User: One phenylalanine on this target sits among a row of arginines, greasy ring beside positive charge, and I want to know what a binder should put there. The target is 4-hydroxy-3-methylbut-2-enyl diphosphate reductase from Bacteroidota, possibly one domain of it.
Target sequence: MRVEIDPKSGFCFGVVRAIRLAERQLASQGSLLCLGEIVHNGEEVERLKRLGLDTVQAIDASLPPAQESILFRAHGEPPVTYQRAQELGLRVVDATCPVVLQLQRKVKAAGERLKPLGGTVVIFGKPDHAEVIGLMGQTDCQRRVVHSTQDLEGIDFTRPIECFSQTTMSPTDYRSIANAIRANMEKALGSNDIPLVVHETCCSQVASRQEQLVAFAQQHDVVLFVSGKKSSNGQMLCRICQQANPRTHMVSHPEEVQESWLENAEAVGICGATSTPLWLMQAVASRAEEIGKAHEPQLPVGRPCSTR
The starting binder is a 66-residue minibinder.
Starting sequence: ESTLERYGLDPDNPEEVIEYIVKLYEKNPDAISIFDDKKELRELLEKYKDDEDFLDFMIEIFLQNQ

Folding the sequences together gives this model.
């Protein structure tokens, strides 16, 4: 019985890099504040807490006085957050992805170009997402978060517009919003020559996760999908796996793996949600391997193997 | 084993890694289009040349789009 962990399951790279940086700081310093939850996984947060990571929701005078360092997460922070840390004498451990920092610089520059022209910076993304909050904080130019075409209401389409996207949004959805902006500007100005700049800032591969998961599920006899049972994203992704391979089983812990699930399996696949830590998928894989070894009995003389 | 070692790259020679990433970008600039040109990409990579995890990430972005 072969057990394979899907290499594309689990935390995105930015979160993995942030966690590794946090672990290095904890190993050398014994403690670290983190502004916001470093990852949306309770078991991983608790693991890091035991190492000395303390999550805080804001940088203010109520912070524990013994802490000298604060980690900024992969998705980034607005400039005011850096200023606040400096005012309180906190050393910033900056886990912001350098690509996100570059996007922030571009948004700031666009705001500087557009403000004297009465223009607008448009950010396509989720308004409550940390990356979007960080981008919106880069400028005091007219600025809008747009998640759907309804959010275009109230934008001045007679003035220049520069569009950006949260890096994890669908490129197809971003293009649809940009086309709607273009159409509104063409109508408002009566011309096809419009002052619109669309910055192509989506990472192009995020949208293929479901296709990659389907392909992984189809390549295995049994799939163990590792996720919290109350995770709506985990349940949605697990259903996608189940449609591709009916022998898909959701587990939250290695002890939930049932021996009957692995009967006659030659290839067992382990996958999970974007909130699933690698160590948990590894623990489930090890449990499946233990069951596979226990199911390799010596057969009686004169009988074909595999009749169990 | 790091992504760099899988591609025969020395983590202690960031100039080699940066040139490899720039060549990947030249083949497929649309894989990560936030950069206006290879000069902008190179400048960012030089700024973070000691960040092996970031350099690994940049390689993975381009190779996932192959």
């Amino acid at each position: 019985m072969r057990v394979e962990i899907d290499p594309k399951s689990g935390f995105c790279f930015g979160v993995v890099r942030a966690i590794r940086l946090a672990e290095r700081q904890l190993a050398s310093q014994g403690s670290l504040l983190c502004l916001g939850e470093i990852v949306h996984n309770g078991e991983e947060v608790e693991r890091l807490k035991r190492l000395g990571l303390d999550t805080v929701q804001a940088i203010d005078a109520s912070l524990p006085p013994a802490q000298e360092s604060i980690l900024f997460r992969a998705h980034g922070e607005p400039p005011v957050t850096y200023q606040r840390a400096q005012e309180l004498g906190l050393r910033v451990v900056d886990a912001t992805c350098p690509v996100v920092l570059q996007l922030q610089r571009k948004v700031k520059a666009a705001g500087e170009r557009l403000k004297p022209l009465g223009g607008t910076v448009v950010i396509f993304g989720k308004p409550d997402h940390a990356e979007v909050i960080g981008l919106m904080g880069q400028t005091d130019c007219q600025r809008r978060v747009v998640h759907s075409t309804q959010d275009l209401e109230g934008i001045d389409f007679t003035r220049p517009i520069e569009c950006f996207s949260q890096t994890t949004m669908s490129p197809t959805d971003y293009r649809s919003i940009a086309n709607a902006i273009r159409a509104n500007m063409e109508k408002a100005l009566g011309s096809n020559d419009i002052p619109l700049v669309v910055h192509e800032t989506c990472c192009s591969q995020v949208a293929s996760r479901q296709e990659q998961l389907v392909a992984f599920a189809q390549q295995h006899d049994v799939v163990l999908f590792v996720s919290g049972k109350k995770s709506s994203n985990g349940q949605m992704l697990c259903r996608i796996c189940q449609q591709a391979n009916p022998r898909t089983h959701m587990v939250s812990h290695p002890e939930e793996v049932q021996e009957s699930w692995l009967e006659n399996a030659e290839a067992v696949g382990i996958c999970g949600a974007t909130s699933t830590p690698l160590w948990l998928m590894q623990a489930v894989a090890s449990r499946a391997e233990e069951i596979g070894k226990a199911h390799e009995p010596q057969l009686p003389v004169g009988r074909p193997c595999s009749t169990r | 084993e790091s992504t760099l070692e899988r591609y025969g790259l020395d983590p202690d020679n960031p100039e080699e890694v940066i040139e490899y990433i720039v060549k990947l970008y030249e083949k497929n600039p649309d894989a990560i289009s936030i950069f206006d040109d290879k000069k902008e990409l190179r400048e960012l990579l030089e700024k973070y040349k000691d960040d092996e995890d970031f350099l690994d990430f940049m390689i993975e972005i381009f190779l996932q789009n192959q």
What does it do at that site?

Expert: The phenylalanine is the target's F13, with R17, R20 and R24 along the same helix. The structures and the effects of every swap here are computed from models of the interface; none has been measured.

In the starting model, binder D53 packs on F13 and R17 and forms salt bridges with R20 and R24, while D51 pairs with R17. Binder F57 covers F13 and C97, and F54 covers P98 and V99. On helix 3, L44 and Y48 pack on P98, and E40 holds Q102 and K106. In the loop before that helix, S33 and I34 meet E200, I34 also packs on V99, Q102, L103 and K106, and D36 pairs with K106. Near the binder's end, N65 hydrogen-bonds to S204.

User: Take D30Y/I34V/D53G/M58E first: two loop swaps and two on helix 4. How does that candidate do?

Expert: Predicted binding is much weaker, and the parent sequence stays. The model finds no reliable placement, so the new side chains' contacts can't be read. What was at stake is clearer: D53 faced the target's arginines, and I34 filled a spot around V99, Q102 and L103. D30 had no steady contact, and M58 only brushed V99. Glycine has no charge to offer R20 and R24, which probably hurts, though four swaps came together.

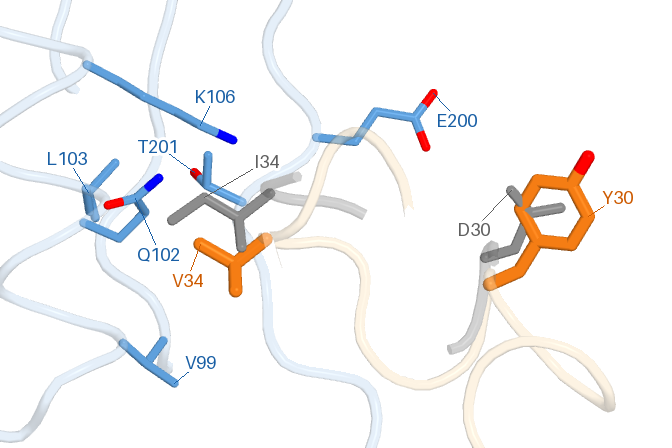
Close-up of I34V and D30Y near the target's V99, Q102, L103, K106, E200 and T201, with the old side chain in gray, the new one in orange and the target in blue. These views use one predicted model apiece and draw its polar contacts as dashes; the discussion ignores those that don't recur across predictions.

User: Next, I32W/D36R in the loop with E40K/L44A on helix 3?

Expert: The modelled interaction gets much weaker, so the parent sequence is unchanged. Again no trustworthy pose emerges. Before the swaps, D36 and E40 both formed salt bridges with the target's K106, I32 packed on V99, and L44 on P98. D36R and E40K put positive charges where K106 is already positive, so repulsion is a likely contributor. The shares of I32W and L44A can't be separated.

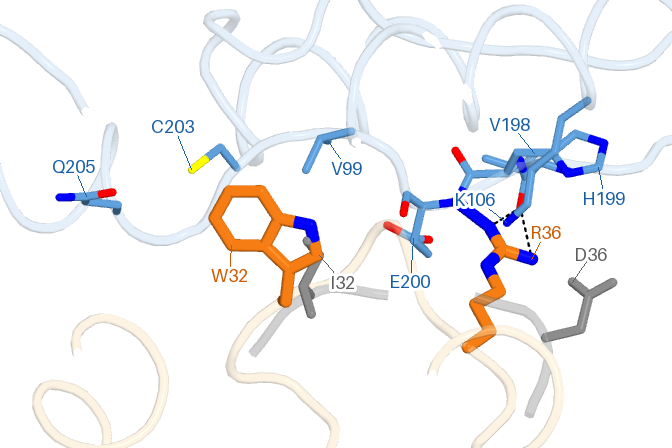
Close-up of I32W and D36R, with target residues including V99, K106, E200 and C203.

User: What about a gentler loop pair, A31G/I32L?

Expert: Essentially no change in predicted binding; the parent sequence stays. L32 leaves the target's V99 and packs on T201 and C203 instead. G31 only grazes E200, much as A31 only grazed S204. Elsewhere, S33 gains a backbone-to-backbone hydrogen bond with E200, while D53 loses its salt bridge with R24. Leucine is as greasy as isoleucine, which may be why the exchange comes out even.

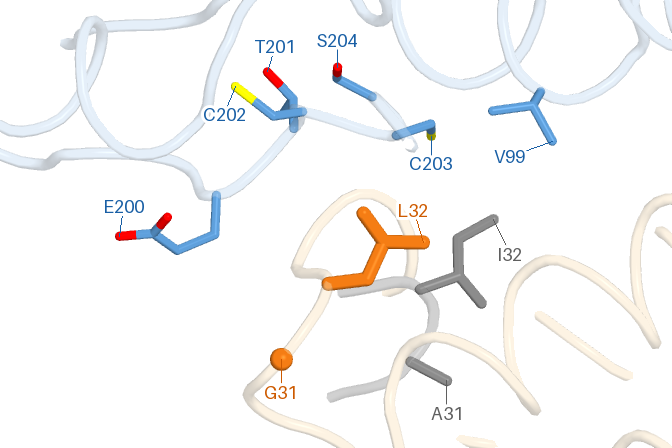
Close-up of I32L and A31G beside the target's V99, E200, T201, C203 and S204.

User: Now E40Q/Y48Q, two glutamines on helix 3?

Expert: Much weaker predicted binding, and the swaps are not kept. The pose is too uncertain to show what either glutamine touches. E40 had bonded to the target's Q102 and paired with K106, and Y48 had packed on P98. Glutamine is neutral, so it can't form E40's salt bridge, and it is a poorer greasy surface than tyrosine. Either loss could matter; the pair doesn't say which.

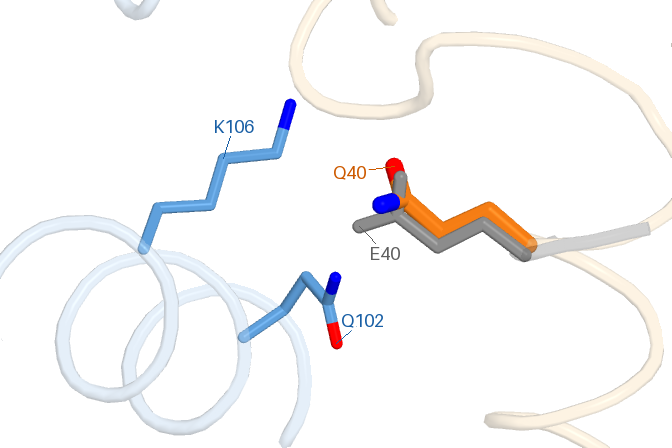
Close-up of E40Q facing the target's Q102 and K106.

User: Suppose two greasy side chains are trimmed, I34V/L44A?

Expert: The modelled interaction gets weaker, this time with a readable pose, and the parent sequence holds. V34 still packs on the target's V99 and Q102 and keeps its backbone hydrogen bond to K106, but loses its packing on L103 and K106 and its backbone pairing with E200. A44 no longer reaches P98 steadily. F35 picks up Q102, apparently too little to compensate. Smaller side chains bury less surface, a plausible reason for the drop.

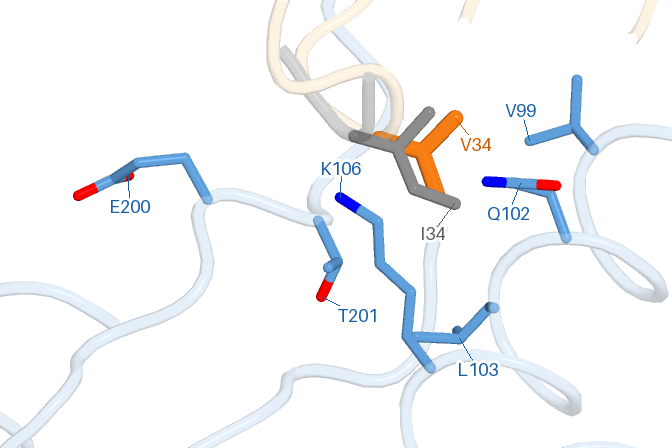
Close-up of I34V with the target's V99, Q102, L103, K106, E200 and T201.

User: And Y48F/N65K, one swap on helix 3 and one near the end of helix 4?

Expert: Predicted binding stays about level, so neither swap is carried forward. F48 keeps the target's P98 and adds L101, as might be expected of a ring without a polar hydroxyl. Against that, K65 merely grazes S204, where N65 had a hydrogen bond, and I34 loses its backbone pairing with E200. Gains and losses seem to cancel.

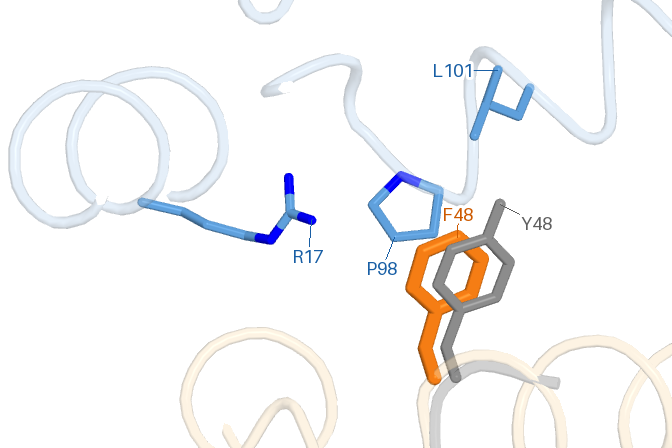
Close-up of Y48F beside the target's R17, P98 and L101.

User: Then S33E/F35Y in the loop, with D53S/F54R on helix 4?

Expert: This candidate is predicted to bind much more weakly, and the parent sequence stays. No dependable pose comes out. S33 had bonded to the backbone of the target's E200, D53 had served the arginines, F54 had packed on P98 and V99, and F35 had only light contact with Q102 and K106. The new charges look poorly matched: S33E sets an acid near E200, and F54R adds a positive charge near an arginine-rich helix.

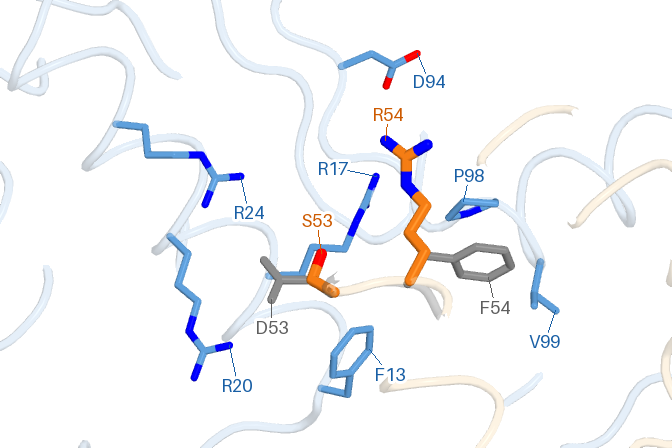
Close-up of F54R and D53S laid onto the earlier design's pose, near the target's F13, R17, R20, R24, P98 and V99.

User: What if position 54 stays greasy but shrinks, as in F54V/N65Q?

Expert: Little or no difference in predicted binding; the parent sequence remains. V54 packs on the target's F13, R17 and P98 rather than on P98 and V99. Q65 has no steady contact, so the bond to S204 is gone. I32 and I34 both leave V99, and I34 loses its backbone pairing with E200, but I34 gains T201, F35 gains Q102 and K47 gains L101. Position 54 apparently tolerates a smaller side chain provided it is greasy.

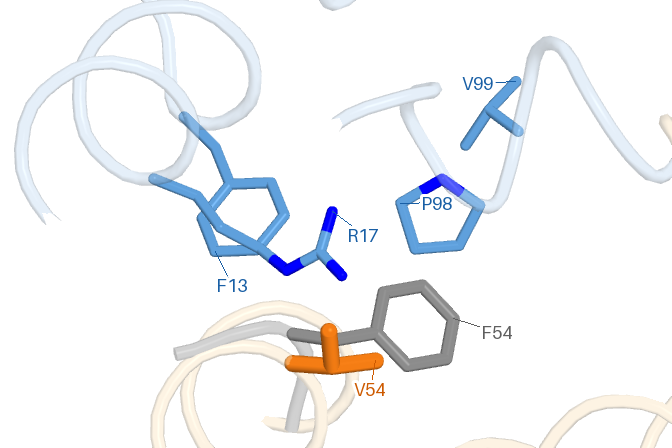
Close-up of F54V with the target's F13, R17, P98 and V99.

User: Two tryptophans go onto helix 3 with two loop swaps: S33K/I34V/L44W/Y48W?

Expert: Weaker predicted binding, despite a longer list of contacts, so the parent sequence is kept. K33 forms a salt bridge with the target's E200. W44 packs on P98, L101 and Q102 and bonds to the backbone of P98, while W48 covers P98 and L101. V34, however, loses L103 and K106, and its backbone bond moves from K106 to Q102. The contacts don't fully explain the drop; the poorer fit of V34 may be part of it.

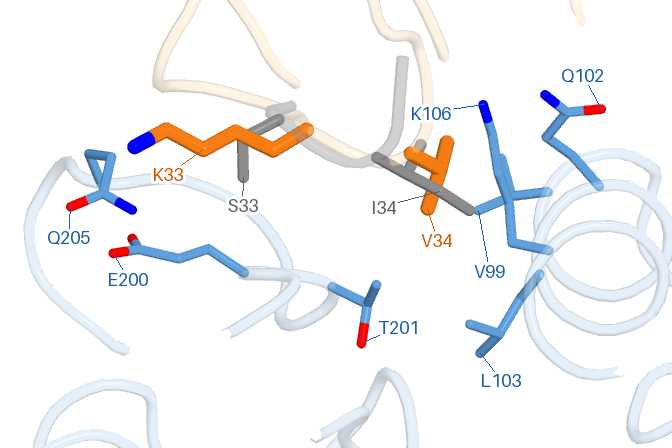
Close-up of I34V and S33K near the target's V99, Q102, L103, K106, E200 and T201.

User: And a tryptophan at each of two other places, I34W/D53W?

Expert: Much weaker predicted binding; the parent sequence stands. The model gives no reliable pose. I34 had sat among the target's V99, Q102, L103 and K106, and D53 had carried the charge facing R20 and R24. Tryptophan is far bulkier than isoleucine and, unlike aspartate, has no charge. Both mismatches probably matter, but their shares are unknown.

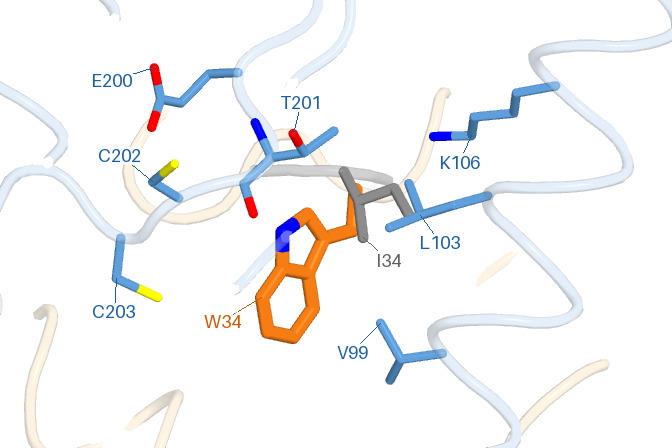
Close-up of I34W around the target's V99, L103, K106, E200 and T201.

User: Now K47E/F57Y, a charge reversal on helix 3 and an added hydroxyl on helix 4?

Expert: The modelled interaction gets stronger, and this candidate becomes the parent sequence. K47 had no steady contact, whereas E47 forms a salt bridge with the target's R105. Y57 still packs on F13 but gives up C97. The new pairing of opposite charges is the likelier source of the gain, though the two swaps weren't tested apart.

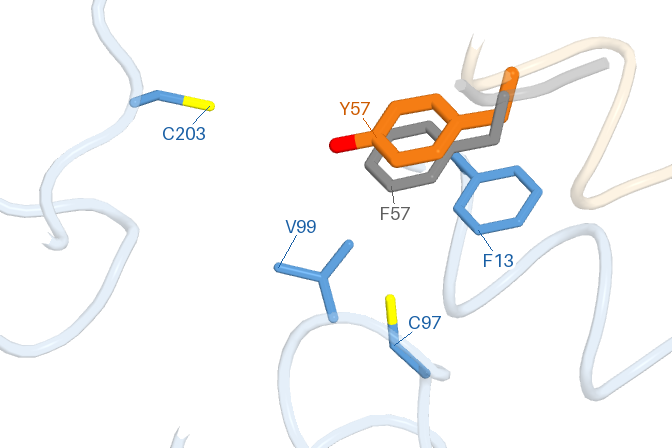
Close-up of F57Y with the target's F13, C97, V99 and C203.

User: On that new parent, both acids facing the arginines are lengthened: D51E/D53E?

Expert: Roughly unchanged predicted binding, so the aspartates stay for now. E51 keeps the salt bridge with the target's R17, and E53 keeps the one with R20, its packing moving from R17 to R20. Meanwhile I34 loses Q102 and its backbone pairing with E200, and F54 loses V99. The negative charge is the same in both acids, which fits a near-even result.

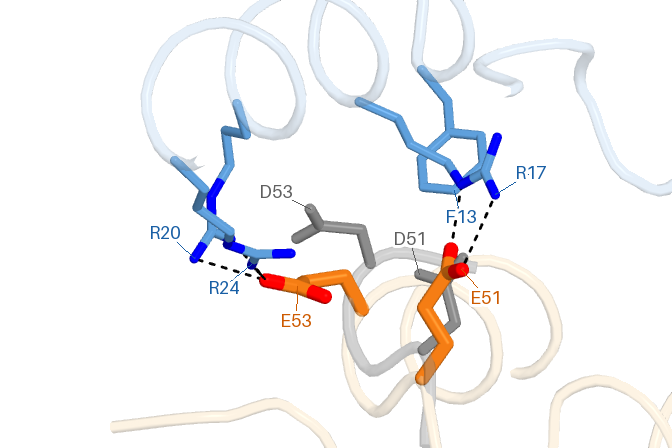
Close-up of D53E and D51E facing the target's F13, R17, R20 and R24.

User: The same two acids again, now with a helix 3 ring swap and a helix 4 swap: Y48F/D51E/D53E/I59L?

Expert: Stronger predicted binding, and all four swaps enter the parent sequence. F48 packs on the target's L101 as well as P98. E51 holds R17, and E53 now pairs with both R20 and R24. F54 loses V99, and position 59 has no steady contact before or after. Added greasy contact and fuller charge pairing probably both help. The acids alone made little difference, so the gain may depend on the combination.

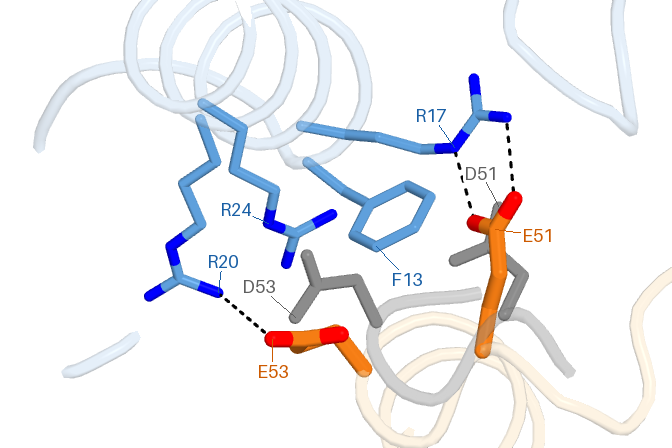
Close-up of D53E and D51E in the four-swap candidate, with the target's F13, R17, R20 and R24.

User: From there, E40D/F48Y: a shorter acid, and tyrosine back at 48?

Expert: Much weaker predicted binding; the parent sequence is unchanged. D40 still bonds to the target's Q102 but loses its packing there and its salt bridge with K106. Y48 keeps P98 and drops L101. S33 no longer packs on E200, and I34 loses its backbone bond to K106. Aspartate is one carbon shorter than glutamate, so reach is a reasonable suspect, with F48Y possibly adding to the loss.

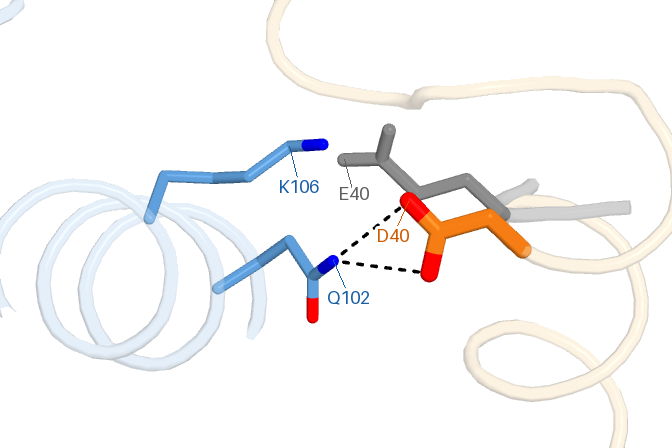
Close-up of E40D with the target's Q102 and K106.

User: What about four greasy swaps, F35W/F48M/E51L/Y57W?

Expert: The modelled interaction gets much weaker, and the parent sequence stays. The binder shifts on the target. W35 gains Q102, and W57 spreads over F13, V99, C203 and Q205. But M48 moves from P98 and L101 to F13 and R17, and L51 packs on V16 and R20 without E51's salt bridge to R17. E40 and E47 trade their partners, K106 and R105, for R105 and R17. Extra greasy surface apparently doesn't replace well-placed charge.

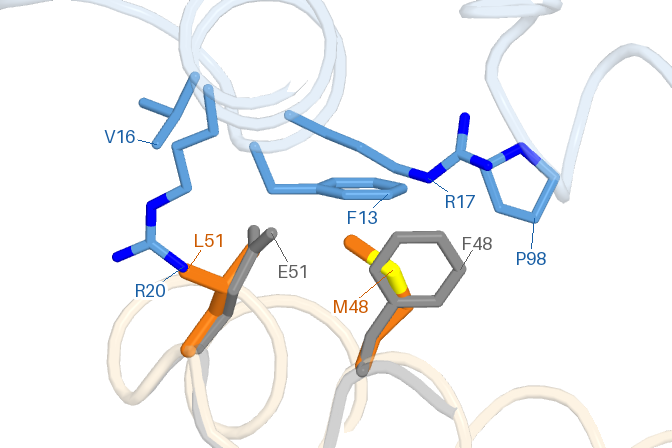
Close-up of F48M and E51L, the old binder laid onto the new pose, near the target's F13, V16, R17, R20 and P98.

User: And A31Q/I34L in the loop with Y57E/N65P on helix 4?

Expert: Predicted binding falls sharply, so nothing is carried forward. Q31 loses A31's backbone bond to the target's S204. L34 keeps Q102 and L103 but loses both its packing on K106 and its backbone bond there. E57 still touches F13, and P65 has no steady contact where N65 had a slight one. S33, E40 and L44 lose packing too. The loop seems to hold less firmly, but no single swap can be blamed.

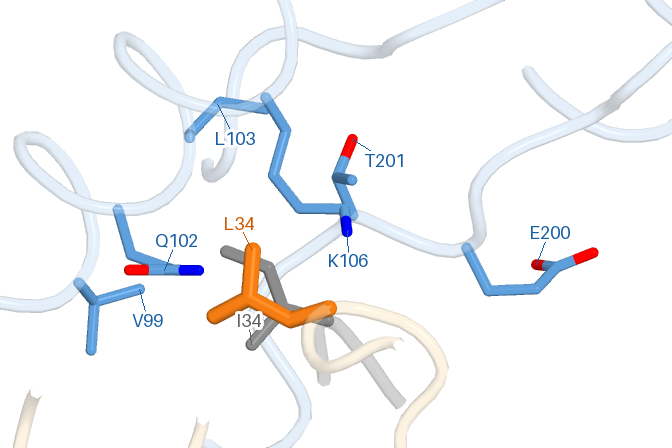
Close-up of I34L with the target's V99, Q102, L103, K106, E200 and T201.

User: Then V17I/D30E, on helix 2 and in the loop?

Expert: No meaningful change in predicted binding, and the parent sequence stays as it is. Neither position has a steady contact with the target before or after. Both swaps also preserve the character of the side chain, greasy for greasy and acid for acid, so a flat result is unsurprising.

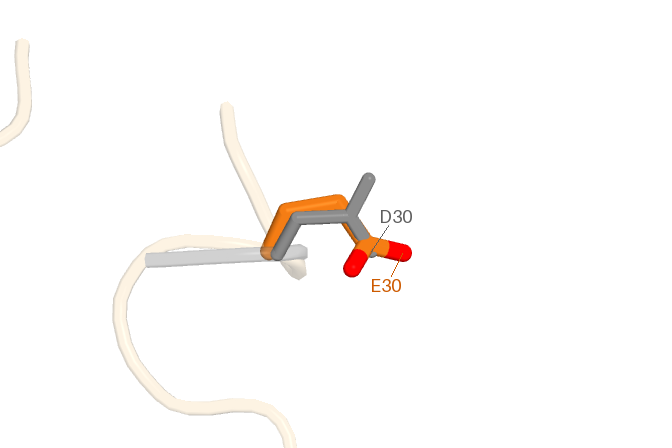
Close-up of D30E, with no target residue close enough to be drawn.

User: Which sequence is best overall?

Expert: The one carrying K47E/F57Y and then Y48F/D51E/D53E/I59L. Its predicted binding is much stronger than the starting binder's, and its modelled pose is confident.
Final sequence: ESTLERYGLDPDNPEEVIEYIVKLYEKNPDAISIFDDKKELRELLEEFKDEEEFLDYMLEIFLQNQ

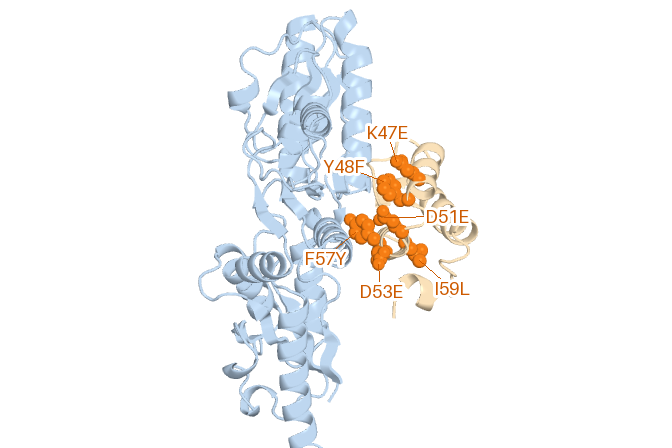
The whole final complex, target in pale blue and binder in pale orange, with the side chains that differ from the start as orange spheres.

User: So what does this target want from a binder?

Expert: The predictions favor acids facing its positive charges. Binder positions 51 and 53 should be negative, opposite the target's R17, R20 and R24: aspartate and glutamate both serve, while every candidate with an uncharged residue at either place did much worse. Glutamate at 40 suits Q102 and K106; lysine, glutamine and aspartate all came with large losses. D36 also pairs with K106, and E47 with R105.

Between those charges, the target wants greasy contact. Keep isoleucine at 34, since valine, leucine and tryptophan all appeared in weaker candidates. Leucine at 44 and an aromatic ring at 48 cover P98, with phenylalanine also reaching L101; bigger is not plainly better, as the tryptophans there showed. Position 54 accepts phenylalanine or valine, but the candidate with arginine fared badly. Tyrosine at 57 covers F13. In the loop, small S33 suits E200.

Avoid positive charge near K106 and the arginines, and don't trade the acids for greasy bulk. Positions 17 and 30 look forgiving toward similar residues, and 65 tolerated lysine or glutamine. Most swaps were tested in groups, so these are leanings for single positions, not proofs.